The target was the small ribosomal subunit protein uS10 from Halobacteriales. Its site combined a strand available for backbone pairing with an adjoining surface of aromatic, aliphatic and acidic side chains.

Target sequence: MPFVTKLSFESGDREVLDRVVNDIKERAAHKGVQLKGPHPHPATEVSAPQYKRLQPGDGFEPWKFSVYTRDIEIHDHDQFAREVAGDEYPESIHVEANVEQRSGVGT

Starting binder, a 79-residue minibinder: GVYLFKAANGVFILVDENGMVIFRFSIKGFKKQVRDQQRDRFEGLSDEEREEVLDAFFEAFLARYGDRYPAVYEALRRQ

Co-folded model of the target and the binder:
Amino acid sequence: MPFVTKLSFESGDREVLDRVVNDIKERAAHKGVQLKGPHPHPATEVSAPQYKRLQPGDGFEPWKFSVYTRDIEIHDHDQFAREVAGDEYPESIHVEANVEQRSGVGT
Amino acid sequence: GVYLFKAANGVFILVDENGMVIFRFSIKGFKKQVRDQQRDRFEGLSDEEREEVLDAFFEAFLARYGDRYPAVYEALRRQ
Repeated sequence: MPFVTKLSFESGDREVLDRVVNDIKERAAHKGVQLKGPHPHPATEVSAPQYKRLQPGDGFEPWKFSVYTRDIEIHDHDQFAREVAGDEYPESIHVEANVEQRSGVGT
Repeated sequence: GVYLFKAANGVFILVDENGMVIFRFSIKGFKKQVRDQQRDRFEGLSDEEREEVLDAFFEAFLARYGDRYPAVYEALRRQ
């Protein structure tokens, strides 16, 4: 049954993020697993609200946190995809996975 | 049907009904990254002020999941 597993790796630590996804790409190549990506996204910023009590009487500069994202797709290899999604990663790495079953025959 | 697990070191894992890990997140790791990117500004804060800023970042970061993963968003907010 055809499967596409889409994984998104996010981190504020770009260097660690790229090491992680490049290692996955190398592992896929070694096993002959079809992998697409890693595809980068534009960095996003998360802002915290200003805190009046931090500096009385002035305007606060926004608190900013940049988040980097790399997407990969693993095609038709459920075991490798499950290993990647379930692996241990550095604490700075957030992982999301979504499995899409191709329609048609089913089963 | 998703199931939330808290692994060692405070890592949160969501698993779907088929046993697939679909979400992995460390609150501790997130807060460390925020601190590291904003190191100079955190040096001047008390422990209470640091935690207030980190909690604000955590809430703002979680908001990005509200549309895509409402169940995840609600589970993480309850922590």

Nothing was measured in the lab; all structures and outcomes were computed. At the start, the binder's third strand paired with the target's Val95 and Ala97, while its helices covered the target's Val46, Trp63 and Phe65. Each candidate was made from, and compared with, the best design so far, called the template.

## Candidate 1

With leucine in place of Phe57 and asparagine in place of Arg64, the modelled interaction got much weaker. Phe57 had covered a patch including the target's Val46, Trp63 and Phe65, and Arg64 had formed a salt bridge with the target's Glu10. The binder adopted a different pose, where Leu57 only grazed the target and Asn64 hydrogen-bonded to the backbone around the target's Tyr51. Neither replacement could be blamed alone.

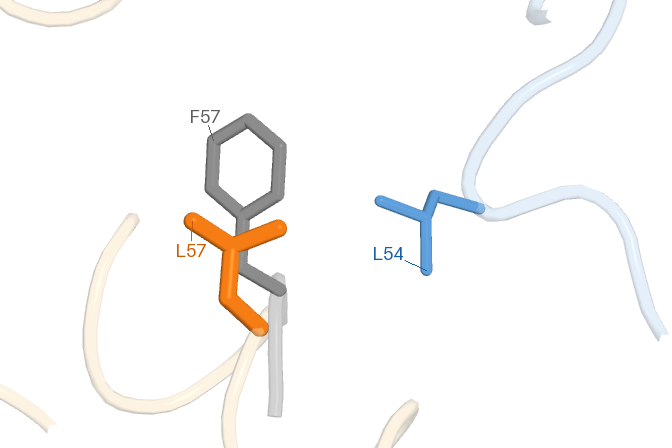
Leucine in place of Phe57 near the target's Leu54, with the old binder laid onto the new pose (old side chain gray, new orange, target residues blue). Throughout, dashed lines are the polar contacts of just the one model drawn; the discussion ignores those that don't recur across predictions.

## Candidate 2

Glutamate in place of Val21, with glutamine in place of Tyr69, was predicted to bind far more weakly. Val21 had rested on the target's Ala85 and Gly86, a spot probably ill suited to a charge. In the changed pose, Glu21 met the target's His94 instead, and Gln69 kept nothing of the tyrosine's hydrogen bond and packing with the target's Glu96.

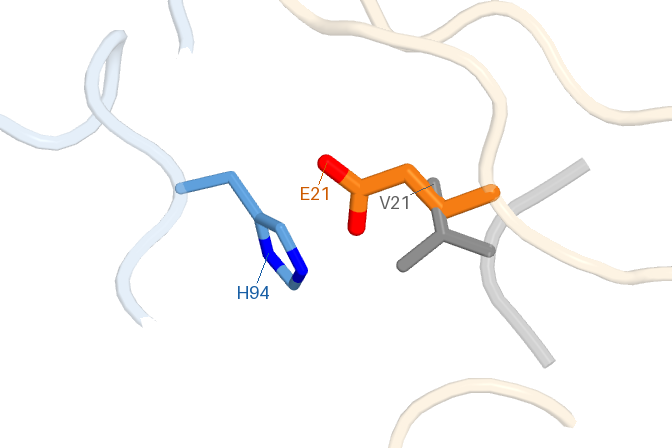
Glutamate in place of Val21 near the target's His94, with the old binder laid onto the new pose.

## Candidate 3

Isoleucine in place of Val21 and phenylalanine in place of Arg41 were expected to reduce affinity sharply. No reliable pose emerged, so the new contacts were unknown. Arg41 had hydrogen-bonded to the backbone of the target's Glu61 and Pro62, which a phenylalanine side chain cannot do.

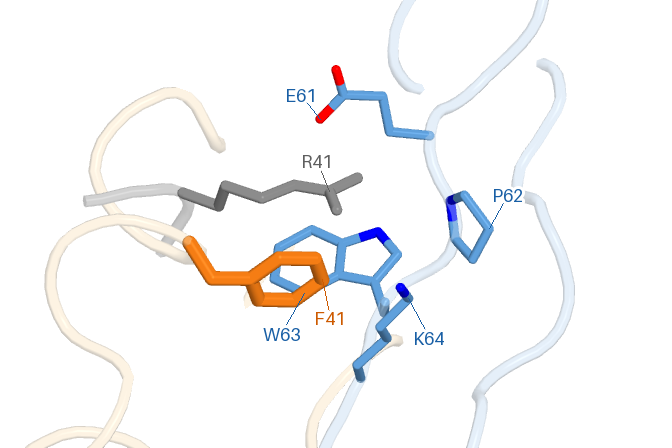
Phenylalanine in place of Arg41, laid onto the earlier pose beside the target's Glu61, Pro62, Trp63 and Lys64.

## Candidate 4

Glutamate in place of Phe23 and lysine in place of Arg41 left the modelled interaction much weaker. Phe23 had packed against the target's His94, whereas Glu23 brought a negative charge close to the target's Glu96, a likely repulsion. Lys41 still lay against the target's Trp63 but lost arginine's bonds to the neighbouring backbone.

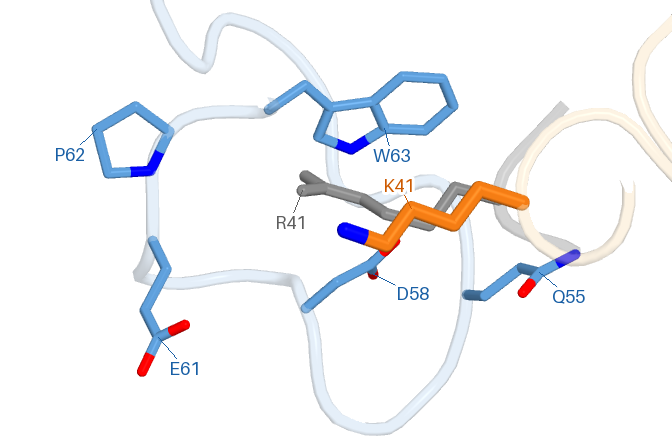
Lysine in place of Arg41, with the target's Gln55, Asp58, Glu61, Pro62 and Trp63.

## Candidate 5

Given serine in place of Ile22 and tyrosine in place of Phe61, the binder was predicted to bind more tightly. Ser22 gave up packing on the target's Ala97 but preserved the backbone hydrogen bond to it. Tyr61 kept the ring against the target's Val46 and Val67, and its hydroxyl reached the target's Glu10. That bond may have helped, although the replacements were not tested separately. This candidate became the template.

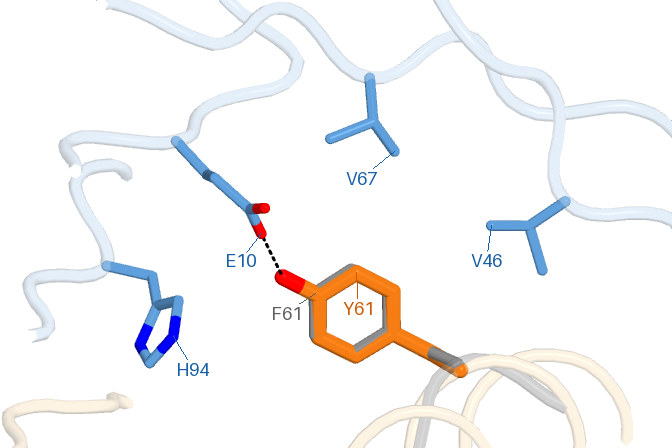
Tyrosine in place of Phe61, with the target's Glu10, Val46, Val67 and His94.

## Candidate 6

Lysine in place of Arg41, together with asparagine in place of Ala60, was expected to reduce affinity greatly. In this template, Arg41 also reached the target's Gln50 and Asp58. The pose shifted, with Lys41 forming a salt bridge to the target's Glu61, and Asn60 engaging the target's Pro49 and Tyr51, where alanine had only brushed Val46 and Ser47. Positive charge alone apparently could not reproduce arginine's hydrogen-bond network.

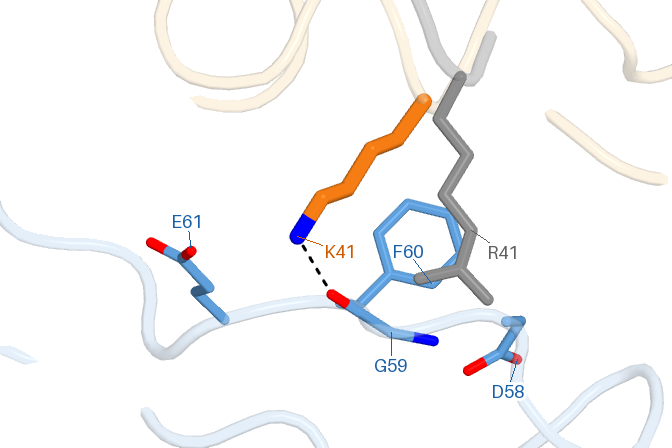
Lysine in place of Arg41 near the target's Asp58, Gly59, Phe60 and Glu61, with the old binder laid onto the new pose.

## Candidate 7

The modelled interaction got far weaker with leucine in place of Val21 and tyrosine in place of Arg24. Leu21 stayed on the target's Ala85 but left Gly86, while Tyr24 retained the backbone bonds to the target's His94 and Val95. Such small contact changes did not explain the drop.

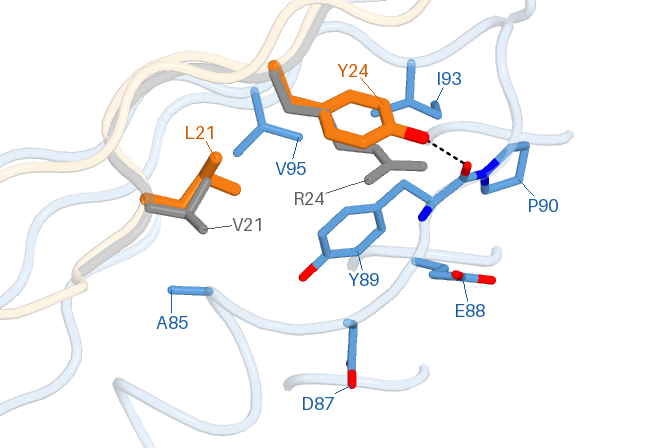
Tyrosine in place of Arg24 and leucine in place of Val21, with the target's Ala85, Asp87 to Pro90, Ile93 and Val95.

## Candidate 8

Glutamine in place of Glu49 and leucine in place of Phe57 were expected to enhance affinity. Gln49 packed against the target's Leu54, where the glutamate had held no stable contact. Leu57 lost the target's Phe65 but gained Ser47 and kept Val46, Ala48, Trp63 and Lys64. Leucine could evidently fill this patch, so the loss in candidate 1 probably depended on its partner replacement or the earlier template. This candidate became the template.

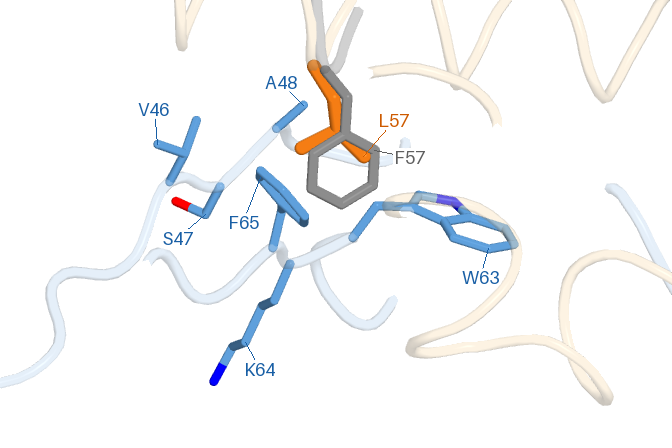
Leucine in place of Phe57, with the target's Val46, Ser47, Ala48, Trp63, Lys64 and Phe65.

## Candidate 9

A binder with tryptophan in place of Val21 and tyrosine in place of Leu45 was predicted to bind much more weakly. Trp21 left the target's Ala85 and Gly86 for Asn98, and the binder's Asn18 lost its backbone bond to the target's Arg82, suggesting that the bulky ring fitted poorly. Tyr45 kept leucine's packing on the target's Leu54, Gln55 and Trp63 and added a hydrogen bond to Asp58.

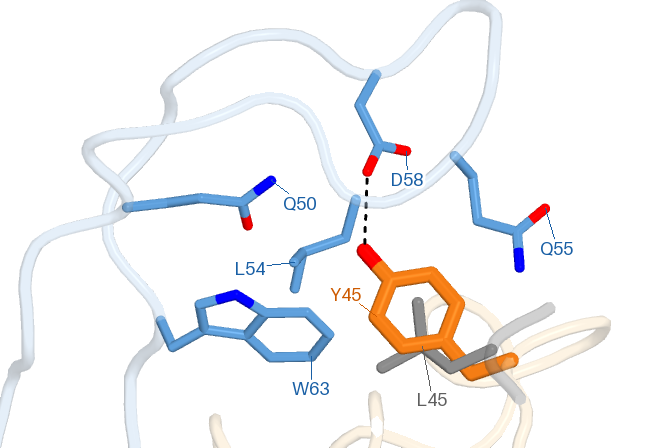
Tyrosine in place of Leu45, with the target's Gln50, Leu54, Gln55, Asp58 and Trp63.

## Candidate 10

Tyrosine in place of Leu45, paired with proline in place of Arg64, left predicted affinity about the same. Tyr45 again bonded to the target's Asp58, while Pro64 lost arginine's links to the target's Glu10 and Thr44. Either those links were dispensable or gains elsewhere offset them. The result also pointed to Trp21 as the likelier problem in candidate 9.

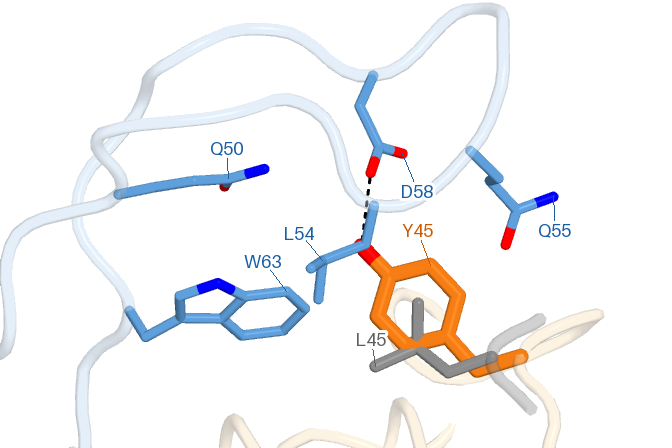
Tyrosine in place of Leu45, beside the target's Gln50, Leu54, Gln55, Asp58 and Trp63.

## Candidate 11

Valine in place of Met20 and methionine in place of Arg41 weakened the modelled interaction considerably. Val20 touched the target's Arg82 rather than Ala85 and Val99. Met41 still packed on the target's Trp63, but its nonpolar side chain made none of arginine's hydrogen bonds, and the binder's Phe42 and Leu45 came off that tryptophan.

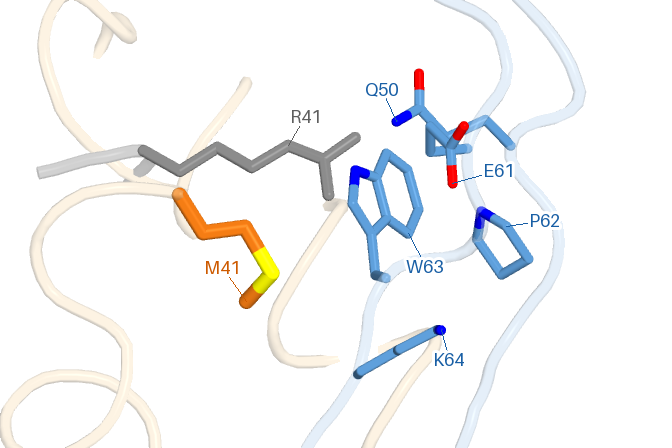
Methionine in place of Arg41, with the target's Gln50, Glu61, Pro62, Trp63 and Lys64.

## Candidate 12

Predicted affinity hardly moved with valine in place of Ser22 and arginine in place of Lys32. Val22 made the same backbone bond to the target's Ala97, which needs no particular side chain. Lys32 had lacked a lasting contact, and Arg32 only skimmed the target's Glu91 and Ser92.

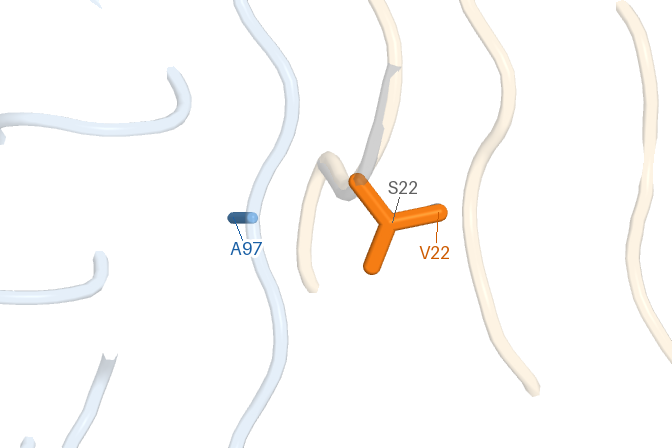
Valine in place of Ser22, beside the target's Ala97.

## Candidate 13

Valine in place of both Ser22 and Ala60 was predicted to bind about as tightly as the template. Val22 added packing on the target's Ala97, and Val60 settled against the target's Val46 and Ala48, making fuller contact than alanine had. The binder's Arg64 lost its bond to the target's Thr44, and the extra nonpolar contact brought no net gain.

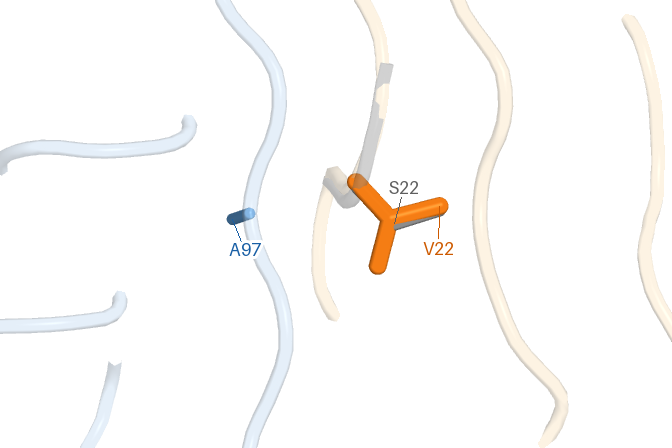
Valine in place of Ser22, with the target's Ala97.

## Candidate 14

Methionine in place of Phe30 and asparagine in place of Arg41 were expected to reduce affinity steeply. Met30 lay on the target's His94, abandoning the aromatic contact with Phe65. Asn41 touched only the target's Trp63, presumably too short to reach arginine's polar partners, and the binder's Leu45 and Leu57 also lost some packing.

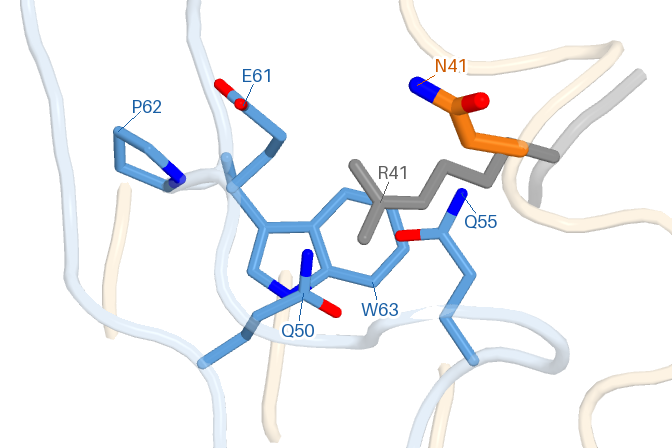
Asparagine in place of Arg41, with the target's Gln50, Gln55, Glu61, Pro62 and Trp63.

## Candidate 15

With asparagine in place of Gln38 and methionine in place of Phe42, the modelled interaction was essentially unchanged. The shorter amide still bonded to the backbone of the target's Lys64, and methionine took over the packing on the target's Trp63. Both replacements seemed to preserve the chemistry needed there.

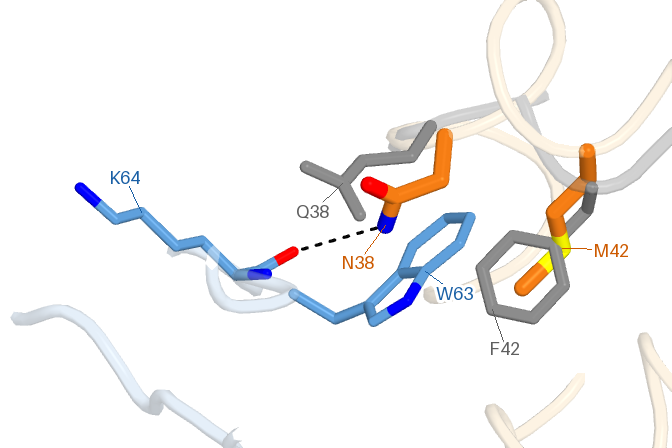
Asparagine in place of Gln38 and methionine in place of Phe42, with the target's Trp63 and Lys64.

## Candidate 16

The candidate with serine in place of Gln37 and tyrosine in place of Phe42 was predicted to bind far more weakly. Gln37 had bridged the backbones of the target's Gly12 and Ser66, a span probably beyond serine's reach. Tyr42 retained only a glancing contact with the target's Trp63, so either loss could have contributed.

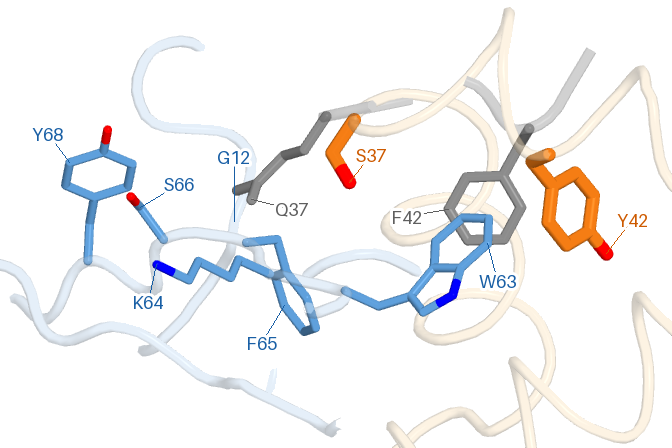
Serine in place of Gln37 and tyrosine in place of Phe42, with the target's Gly12, Trp63 to Ser66 and Tyr68.

## Candidate 17

Valine in place of Ser22 and isoleucine in place of Tyr61 made little difference to expected affinity. Val22 maintained the strand pairing, and Ile61 held the target's Val46 but lost Phe65 and Val67. Tyr61 no longer bonded to the target's Glu10 in this template, so neither its ring nor its hydroxyl appeared essential.

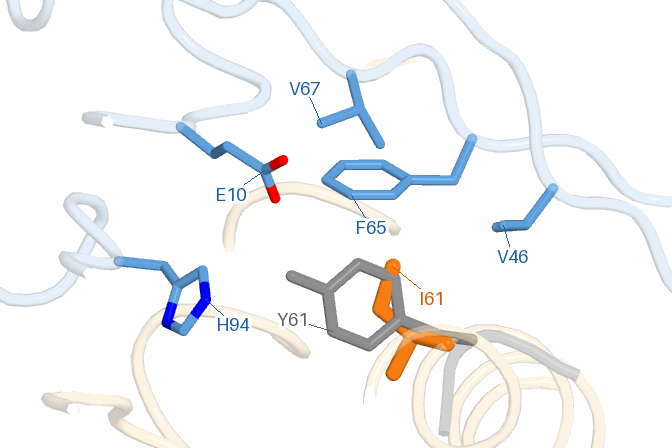
Isoleucine in place of Tyr61, with the target's Glu10, Val46, Phe65, Val67 and His94.

## Candidate 18

The modelled interaction held roughly level with valine in place of Ser22 and serine in place of Gly44. The positions kept their bonds to the target's Ala97 and Gln55, respectively. Both bonds used the binder's backbone, which probably explained the tolerance.

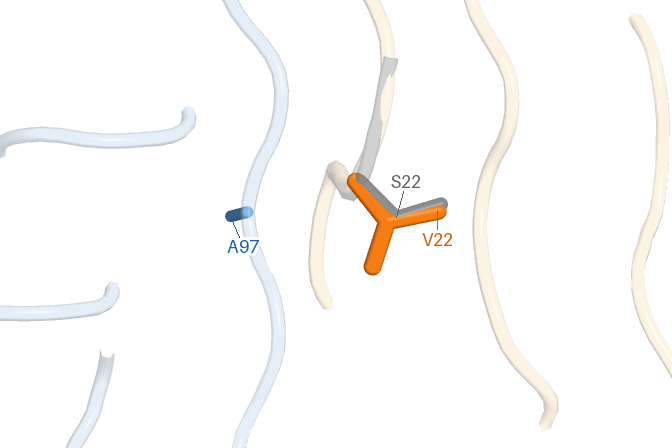
Valine in place of Ser22, next to the target's Ala97.

## What the predictions favored

Candidate 8 was the best overall and was predicted to bind more tightly than the start, with a confidently modelled interface. It carried Ser22, Gln49, Leu57 and Tyr61.

Final binder: GVYLFKAANGVFILVDENGMVSFRFSIKGFKKQVRDQQRDRFEGLSDEQREEVLDALFEAYLARYGDRYPAVYEALRRQ

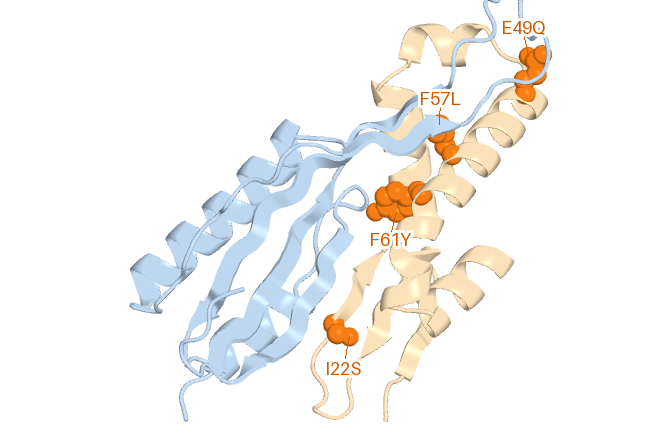
The final complex, with the target pale blue, the binder pale orange and side chains differing from the start as orange spheres.

The predictions favored a binder strand whose positions 22 and 24 paired with the target's Ala97 and Val95, with serine or valine serving at 22. They also favored nonpolar cover for the target's Val46, Trp63 and Phe65, supplied by the binder's Phe30, phenylalanine or methionine at 42, Leu57, and tyrosine or isoleucine at 61. Long polar side chains at the binder's Gln33, Gln37 and Arg41 reached the target's backbone, and an amide at 38 did likewise.

Every candidate that replaced the binder's Arg41 or Val21 was predicted to bind much more weakly, although each carried a second replacement. The predictions thus favored keeping arginine's branching hydrogen bonds at 41 and a compact nonpolar residue at 21, against the target's Ala85 and Gly86. With the same caveat, they argued against shortening the binder's Gln37, placing an acid near the target's Glu96, and combining replacements that displaced the pose.